# Antibody substitutions against ThiS

The target is the thiamine biosynthesis protein ThiS from Pseudomonadota.

Target sequence: MSDFITITLNGEHFSTAAQTTLSSLVEQLGMAQGRIAIERNREIVPRSEHAATALENGDVIEIVHAIGGG

Starting antibody Fv, numbered sequentially along each chain: VH: QVQLVQSGAEVKETGESLNISCKVSGNSSLKFWISWVRQMPGNGLEWMGRILLFLGYINYRPSFQGHVTISADKSTSTAYLQWRSLKASDTAMYYCARREVPNFGSPPIYNILDIWGQGTMVTVSS VL: EIVMTQSPLTLPVTPGAPASISCRSSQSVLNSDGNIYLDWYLQKPGQSPQLLIYLASNRFSGVPDRFSGSGSGTDFTLKISRVEAEDVGVYYCMQNLEIADFGQGTRLEIK

The two are predicted to dock like this:
Amino acid sequence: MSDFITITLNGEHFSTAAQTTLSSLVEQLGMAQGRIAIERNREIVPRSEHAATALENGDVIEIVHAIGGG
Amino acid sequence: QVQLVQSGAEVKETGESLNISCKVSGNSSLKFWISWVRQMPGNGLEWMGRILLFLGYINYRPSFQGHVTISADKSTSTAYLQWRSLKASDTAMYYCARREVPNFGSPPIYNILDIWGQGTMVTVSS
Amino acid sequence: EIVMTQSPLTLPVTPGAPASISCRSSQSVLNSDGNIYLDWYLQKPGQSPQLLIYLASNRFSGVPDRFSGSGSGTDFTLKISRVEAEDVGVYYCMQNLEIADFGQGTRLEIK
Repeated sequence: MSDFITITLNGEHFSTAAQTTLSSLVEQLGMAQGRIAIERNREIVPRSEHAATALENGDVIEIVHAIGGG
Repeated sequence: QVQLVQSGAEVKETGESLNISCKVSGNSSLKFWISWVRQMPGNGLEWMGRILLFLGYINYRPSFQGHVTISADKSTSTAYLQWRSLKASDTAMYYCARREVPNFGSPPIYNILDIWGQGTMVTVSS
Repeated sequence: EIVMTQSPLTLPVTPGAPASISCRSSQSVLNSDGNIYLDWYLQKPGQSPQLLIYLASNRFSGVPDRFSGSGSGTDFTLKISRVEAEDVGVYYCMQNLEIADFGQGTRLEIK
């Protein structure tokens, strides 16, 4: 089993540890304090589920501002 | 090896627009944040905002949101700081600074500014 | 926004003597992951700032071991065990959870 997985993150390849959760990914990116919305494989994942959602190799993730960026 | 090269000094008048740049040179990925830091004459450092180049995700200090625009061009690895209408109070040194997103297994990193550009002096006359 | 308050604002030091700079945050910078998101920067005269210490106590690459950082919660200290002429400049603490806030700076001078 590989110790890492590769996902597509906002259209870019991104490698991270096996069993990384959405919460861990957001922490790794330095975005944990922001108001963000996450889609996994074209479905919104509520913030309450981020800690329990483990990524899998080949997942397509989109991270955007929740409500009115800039 | 990696360097942040900022655009040259600017002398402008109140009301003019301005776009200053911060180019990442060297062998680098897009997986990093670029922060903009202002230093007004005789004053300390003031964090303005940041952009994560590969995602285009932007954070502003609330006091700067709406007053400047942070953007990037991924194809040239360049971040920008833009004004639509300069004020005399915009006279300052502007630095860019970067921090890579850590590889998996590394401690999380938030706005640790490990590489700094040389600064862009902006002088706005009234 | 977190207010970062440094003291002293000016610190004259005899060469070879120790120096200590204090930084206090208006609220805790201890994250739920157990890390303390507090950095120290040095701006030497005429230069861009440079990172010295991250996560309260970790020396950045190439920073001499005479520099050390410590603290918890809201109170932080940067120590220089033996000040050298090259250490002259303005020292800033910065909290960096997401929106970053610098302290007002401490100017270290050789007397």

All structures and binding effects here are computed estimates, not measurements.

## Mutant 1

With heavy-chain p.Phe54Leu/p.Leu55Ile, does the antibody become less sticky toward ThiS?

Prediction: No, it becomes stickier, and this mutant becomes the parent.

In CDR-H2, Phe54 packs against target Leu9, Glu12, Phe14 and Leu29, whereas the smaller leucine keeps only Glu12 and Phe14. Ile55 meets target Leu9 and Asn10, just as leucine does. Compact aliphatic side chains may fit this surface more comfortably, but the contacts do not explain the gain.

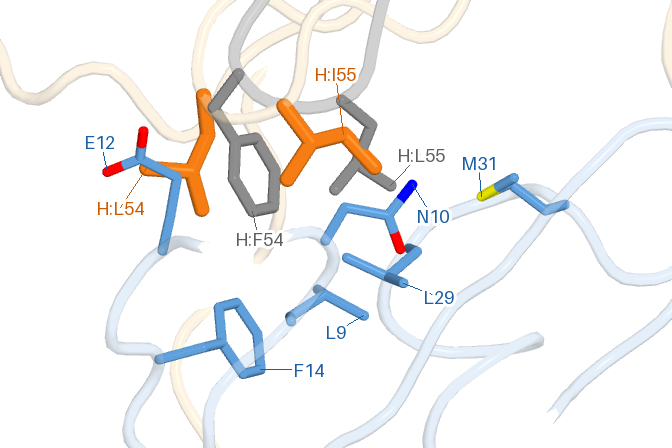
Heavy-chain p.Phe54Leu/p.Leu55Ile near target Leu9, Asn10, Glu12 and Phe14, with old side chains gray, new ones orange and target residues blue. Only one of the repeated predictions is pictured each time, with dashes for its possible hydrogen bonds; the text goes by what most predictions agree on, which may be fewer bonds.

## Mutant 2

If we swap in heavy-chain p.Arg99Leu and light-chain p.Leu97Ser, does the antibody hold on any differently?

Prediction: Yes, its hold weakens, so the parent stays.

Arg99 in CDR-H3 grazes target Leu29 and Gly30; leucine makes no lasting contact. In CDR-L3, Leu97 and serine both only brush target Gln33. Such marginal contacts explain little, though arginine may support its own loop.

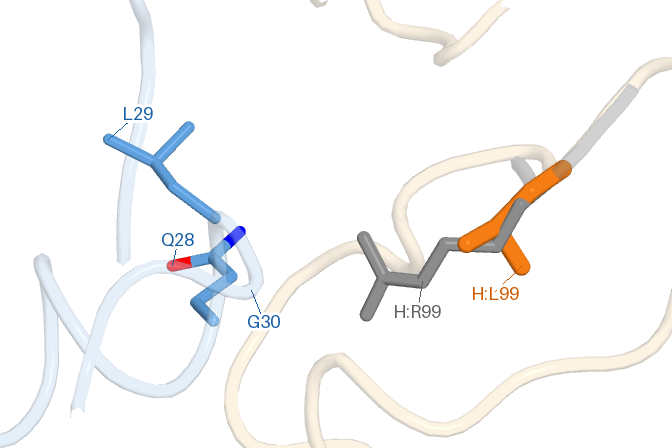
Heavy-chain p.Arg99Leu near target Gln28, Leu29 and Gly30.

## Mutant 3

Do heavy-chain p.Leu54Ile and light-chain p.Leu97Tyr hurt binding?

Prediction: No, binding is essentially unchanged, and neither is kept.

Ile54 preserves the packing on target Glu12 and Phe14, and the larger Tyr97 rests against target Gln33. Extra packing appears elsewhere, but two hydrogen bonds disappear, from heavy-chain Tyr57 to target His65 and from light-chain Asn31 to target Gln33. Gains and losses may cancel.

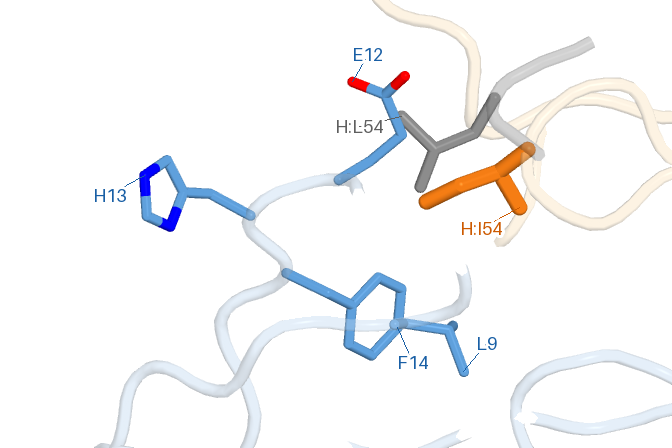
Heavy-chain p.Leu54Ile near target Leu9, Glu12 and Phe14.

## Mutant 4

Is heavy-chain p.Ile55Tyr/p.Phe104Asp going to bind worse than the parent?

Prediction: Yes, far worse, and it is discarded.

In the parent, Ile55 lies against target Leu9 and Asn10, and Phe104 in CDR-H3 against target Ala17. The mutant has no reliable bound arrangement to inspect. Tyrosine could crowd the first site, or aspartate could put a charge where a nonpolar group fits.

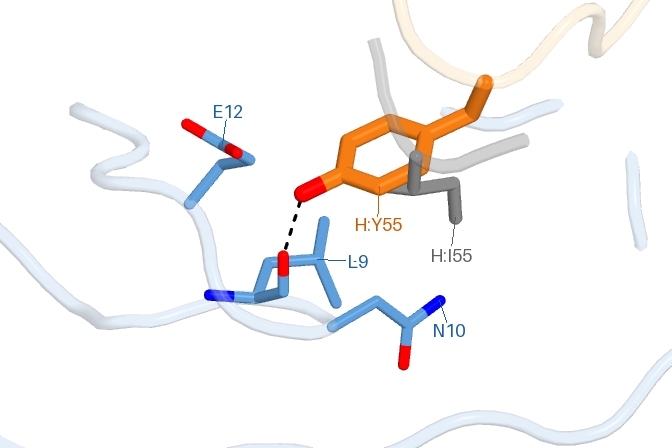
Heavy-chain p.Ile55Tyr near target Leu9, Asn10 and Glu12.

## Mutant 5

Does heavy-chain p.Asn59Tyr/p.Arg99Gln make the antibody–target association less stable?

Prediction: Yes, much less stable, so the parent remains.

Asn59 in CDR-H2 skims target His65, while tyrosine packs against target Gly34 and hydrogen-bonds to its backbone. However, Gln99 loses arginine's light touch on the target, and heavy-chain Arg50 loses its hydrogen bond to the target Gly30 backbone. The new contacts may come at the expense of a more valuable one.

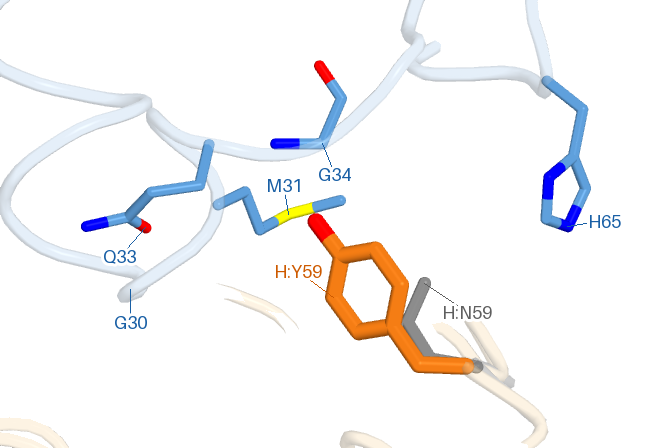
Heavy-chain p.Asn59Tyr near target Gln33, Gly34 and His65.

## Mutant 6

With heavy-chain p.Pro102Gly and light-chain p.Asp33Asn, does the antibody become less sticky?

Prediction: No, it is about equally sticky, and the parent is retained.

Position 102 in CDR-H3 hydrogen-bonds to target Gln28 through its backbone, which glycine can also do. In CDR-L1, neutral asparagine packs against target Glu27, removing a close pairing of negative charges. That relief may be small, or offset by glycine's flexibility.

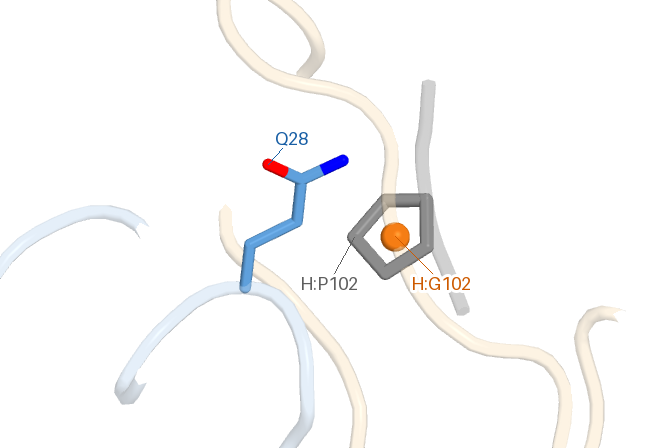
Heavy-chain p.Pro102Gly beside target Gln28.

## Mutant 7

If we introduce heavy-chain p.Asn103Leu and light-chain p.Leu97Glu, does the hold on ThiS change?

Prediction: Yes, it becomes far weaker, and both are dropped.

The parent's Asn103 in CDR-H3 only grazes target Gln28, as Leu97 does target Gln33. No dependable complex emerges for the mutant, and these faint contacts do not explain why. Both substitutions reverse polarity, which might disturb the loops.

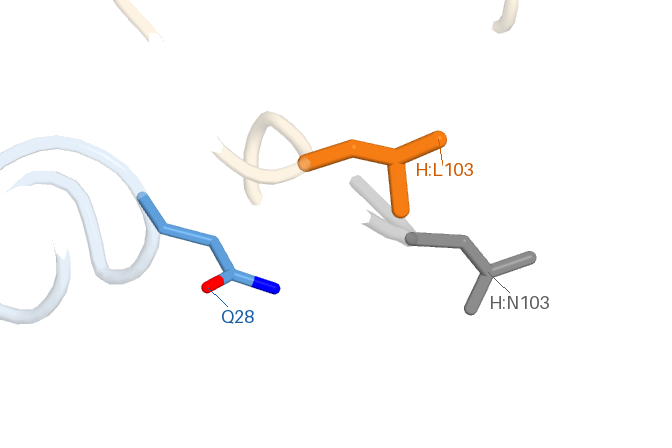
Heavy-chain p.Asn103Leu, overlaid on the parent's pose, beside target Gln28.

## Mutant 8

Does heavy-chain p.Tyr57Leu/p.Phe104Leu hurt binding?

Prediction: Yes, it hurts badly, so the parent stands.

Tyr57 in CDR-H2 covers target Met31, Ile63, Val64 and His65, and hydrogen-bonds to His65. Leucine reaches the same residues but lacks both the hydrogen bond and the broad ring. At 104, packing shifts from target Ala17 to Ser15 and Thr16. Either lost ring could matter.

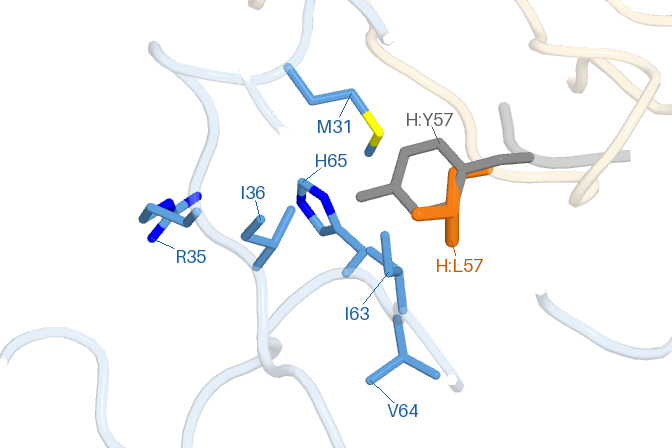
Heavy-chain p.Tyr57Leu near target Met31, Ile63, Val64 and His65.

## Mutant 9

Will heavy-chain p.Tyr57Trp/p.Phe104Leu bind worse than the parent?

Prediction: No, about equally, and it is not adopted.

Tryptophan covers tyrosine's patch plus target Ile36, although the hydrogen bonds to target His65 from heavy-chain positions 57 and 58 are lost. Leu104 stays on target Ala17. Only position 57 differs from mutant 8, which points to Leu57 as the problem there and suggests that this largely hydrophobic patch prefers an aromatic ring.

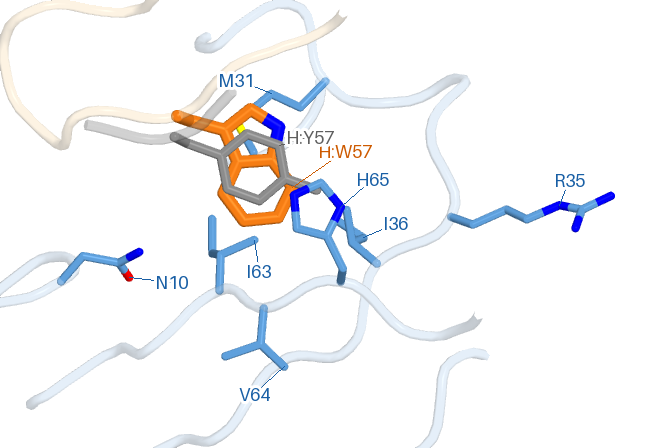
Heavy-chain p.Tyr57Trp near target Met31, Ile36, Ile63, Val64 and His65.

## Mutant 10

Does heavy-chain p.Ile55Trp/p.Phe104Met destabilize the association?

Prediction: Yes, greatly, and the parent is kept.

No trustworthy binding arrangement replaces the parent's packing of Ile55 on target Leu9 and Asn10 and of Phe104 on target Ala17. Since leucine is tolerated at 104 in mutant 9, suspicion falls on the bulky ring at 55, as in mutant 4. Neither mutant isolates it.

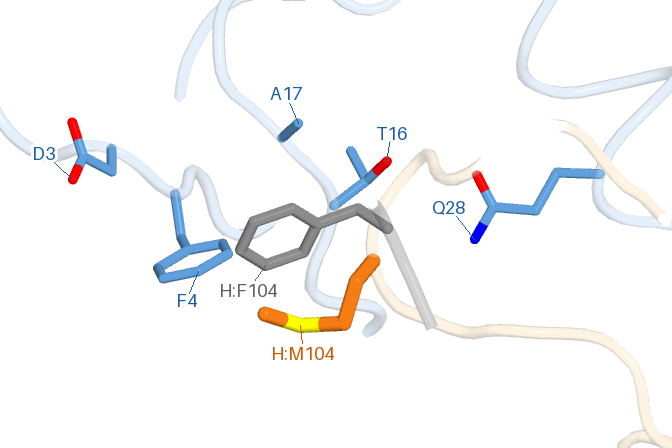
Heavy-chain p.Phe104Met near target Phe4, Thr16 and Ala17.

## Mutant 11

With heavy-chain p.Tyr57Phe/p.Ile112Arg, does the antibody become less sticky?

Prediction: No, it becomes stickier, making this the new parent.

Phe57 gives up the hydrogen bond to target His65 but still covers Met31, Ile63, Val64 and His65, so the ring seems to matter more than the hydroxyl. Position 112 in CDR-H3 makes no stable target contact with either side chain, while light-chain Ser32 gains a hydrogen bond to target Glu27. Arginine could act indirectly, so neither substitution takes sole credit.

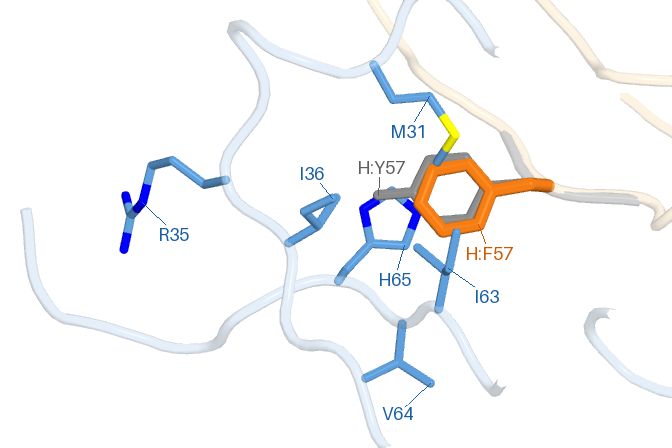
Heavy-chain p.Tyr57Phe near target Met31, Ile63, Val64 and His65.

## Mutant 12

If we swap in heavy-chain p.Arg50Ser/p.Ile58Leu, does the antibody hold on any differently?

Prediction: Yes, it holds far less well, and the pair is rejected.

Both positions lie in CDR-H2. Leu58 keeps isoleucine's backbone hydrogen bond to target His65, but the short serine cannot replace arginine's bond to the target Gly30 backbone. Light-chain Asn31 also loses a hydrogen bond to target Glu27. Losing Arg50 is the likelier cause, since the same Gly30 bond disappears in mutant 5.

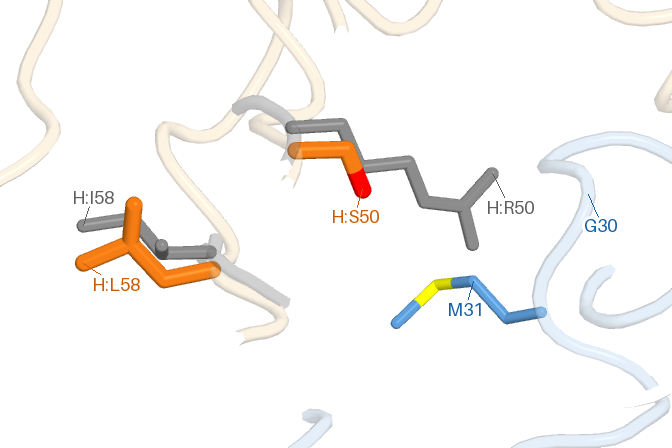
Heavy-chain p.Arg50Ser/p.Ile58Leu with target Gly30 and Met31.

## Mutant 13

Does heavy-chain p.Ser29Asn/p.Gly105Pro hurt binding?

Prediction: Yes, severely, so the parent is unchanged.

Neither Ser29 in CDR-H1 nor Gly105 in CDR-H3 touches the target consistently, and the mutant cannot be placed with confidence. Contacts offer no explanation, though either substitution might alter a loop's shape.

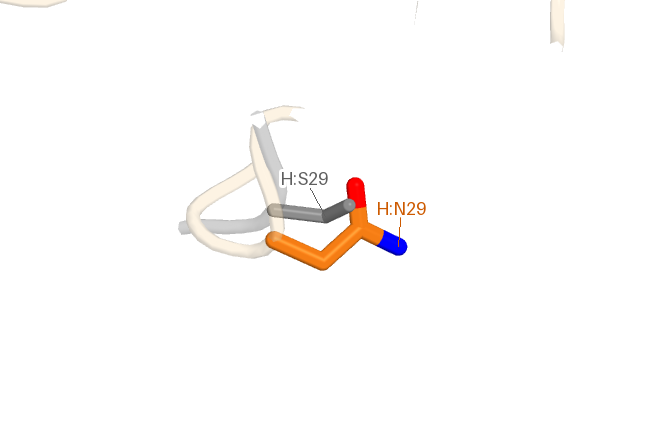
Heavy-chain p.Ser29Asn, overlaid on the parent's pose, with no target residue close enough to show.

## Mutant 14

Is heavy-chain p.Asn103Asp/p.Gly105Pro going to bind worse?

Prediction: No, better, and it takes over as the parent.

Where asparagine only brushes target Gln28, Asp103 forms a backbone hydrogen bond to it. Pro105 adds packing on target Thr20, Ser24 and Gln28, although light-chain Asn31 loses its bond to target Glu27. Proline may steady CDR-H3 against the target helix. Mutant 13 contains the same proline, so either Asn29 is harmful there or proline needs Asp103 nearby.

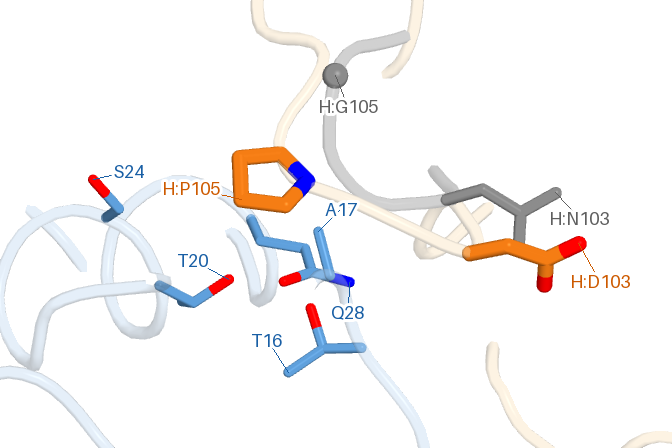
Heavy-chain p.Asn103Asp/p.Gly105Pro near target Thr20, Ser24 and Gln28.

## Mutant 15

Do heavy-chain p.Pro102Ala and light-chain p.Leu97Gln make the association less stable?

Prediction: Yes, far less stable, and neither is carried forward.

In this parent, Pro102 both packs against and hydrogen-bonds to target Gln28, while Leu97 packs on target Gln33. The mutant yields no credible bound structure. Glycine's earlier tolerance at 102 casts suspicion on Gln97, but proline may matter more in the altered loop.

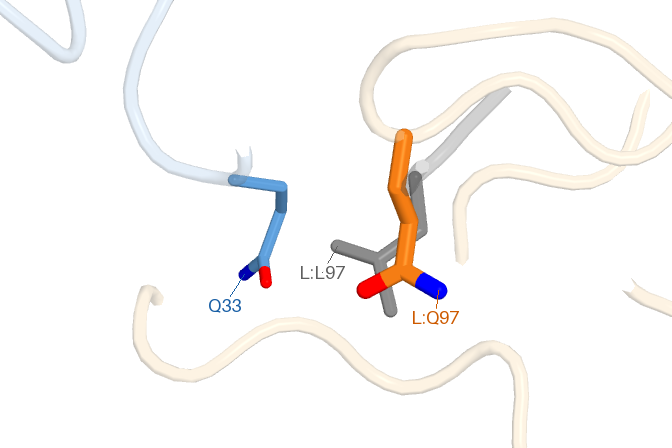
Light-chain p.Leu97Gln, overlaid on the parent's pose, beside target Gln33.

## The resulting design

Mutant 14 is the best overall, with a confidently modelled interface and far better predicted binding than the start. It carries heavy-chain p.Phe54Leu/p.Leu55Ile/p.Tyr57Phe/p.Asn103Asp/p.Gly105Pro/p.Ile112Arg.

Final sequence: VH: QVQLVQSGAEVKETGESLNISCKVSGNSSLKFWISWVRQMPGNGLEWMGRILLLIGFINYRPSFQGHVTISADKSTSTAYLQWRSLKASDTAMYYCARREVPDFPSPPIYNRLDIWGQGTMVTVSS VL: EIVMTQSPLTLPVTPGAPASISCRSSQSVLNSDGNIYLDWYLQKPGQSPQLLIYLASNRFSGVPDRFSGSGSGTDFTLKISRVEAEDVGVYYCMQNLEIADFGQGTRLEIK

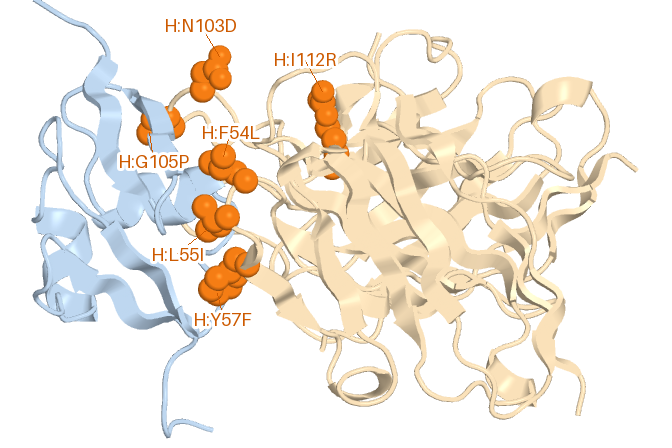
The final complex, with ThiS pale blue, the antibody pale orange and side chains that differ from the start as orange spheres.

## What ThiS wants from a binder

In heavy-chain CDR-H2, the predictions favor compact aliphatic residues at 54 and 55, against target Leu9, Asn10, Glu12 and Phe14, and an aromatic ring at 57 over target Met31 and Ile63 to His65. They also favor keeping Arg50 bonded to the target Gly30 backbone.

In CDR-H3, they favor Pro102, Asp103 and Pro105 around target Gln28, with a nonpolar residue at 104, which finally rests on target Phe4. Heavy-chain Trp33, Val101 and Lys74, the last forming a salt bridge with target Glu12, also support the modelled interface but remain untested.

The predictions disfavor large rings at heavy-chain 55, leucine at 57, and replacing Arg50 or Arg99. At light-chain 97, leucine or tyrosine fares better than serine, glutamate or glutamine. Because every mutant pairs two substitutions, these single-position preferences remain inferences.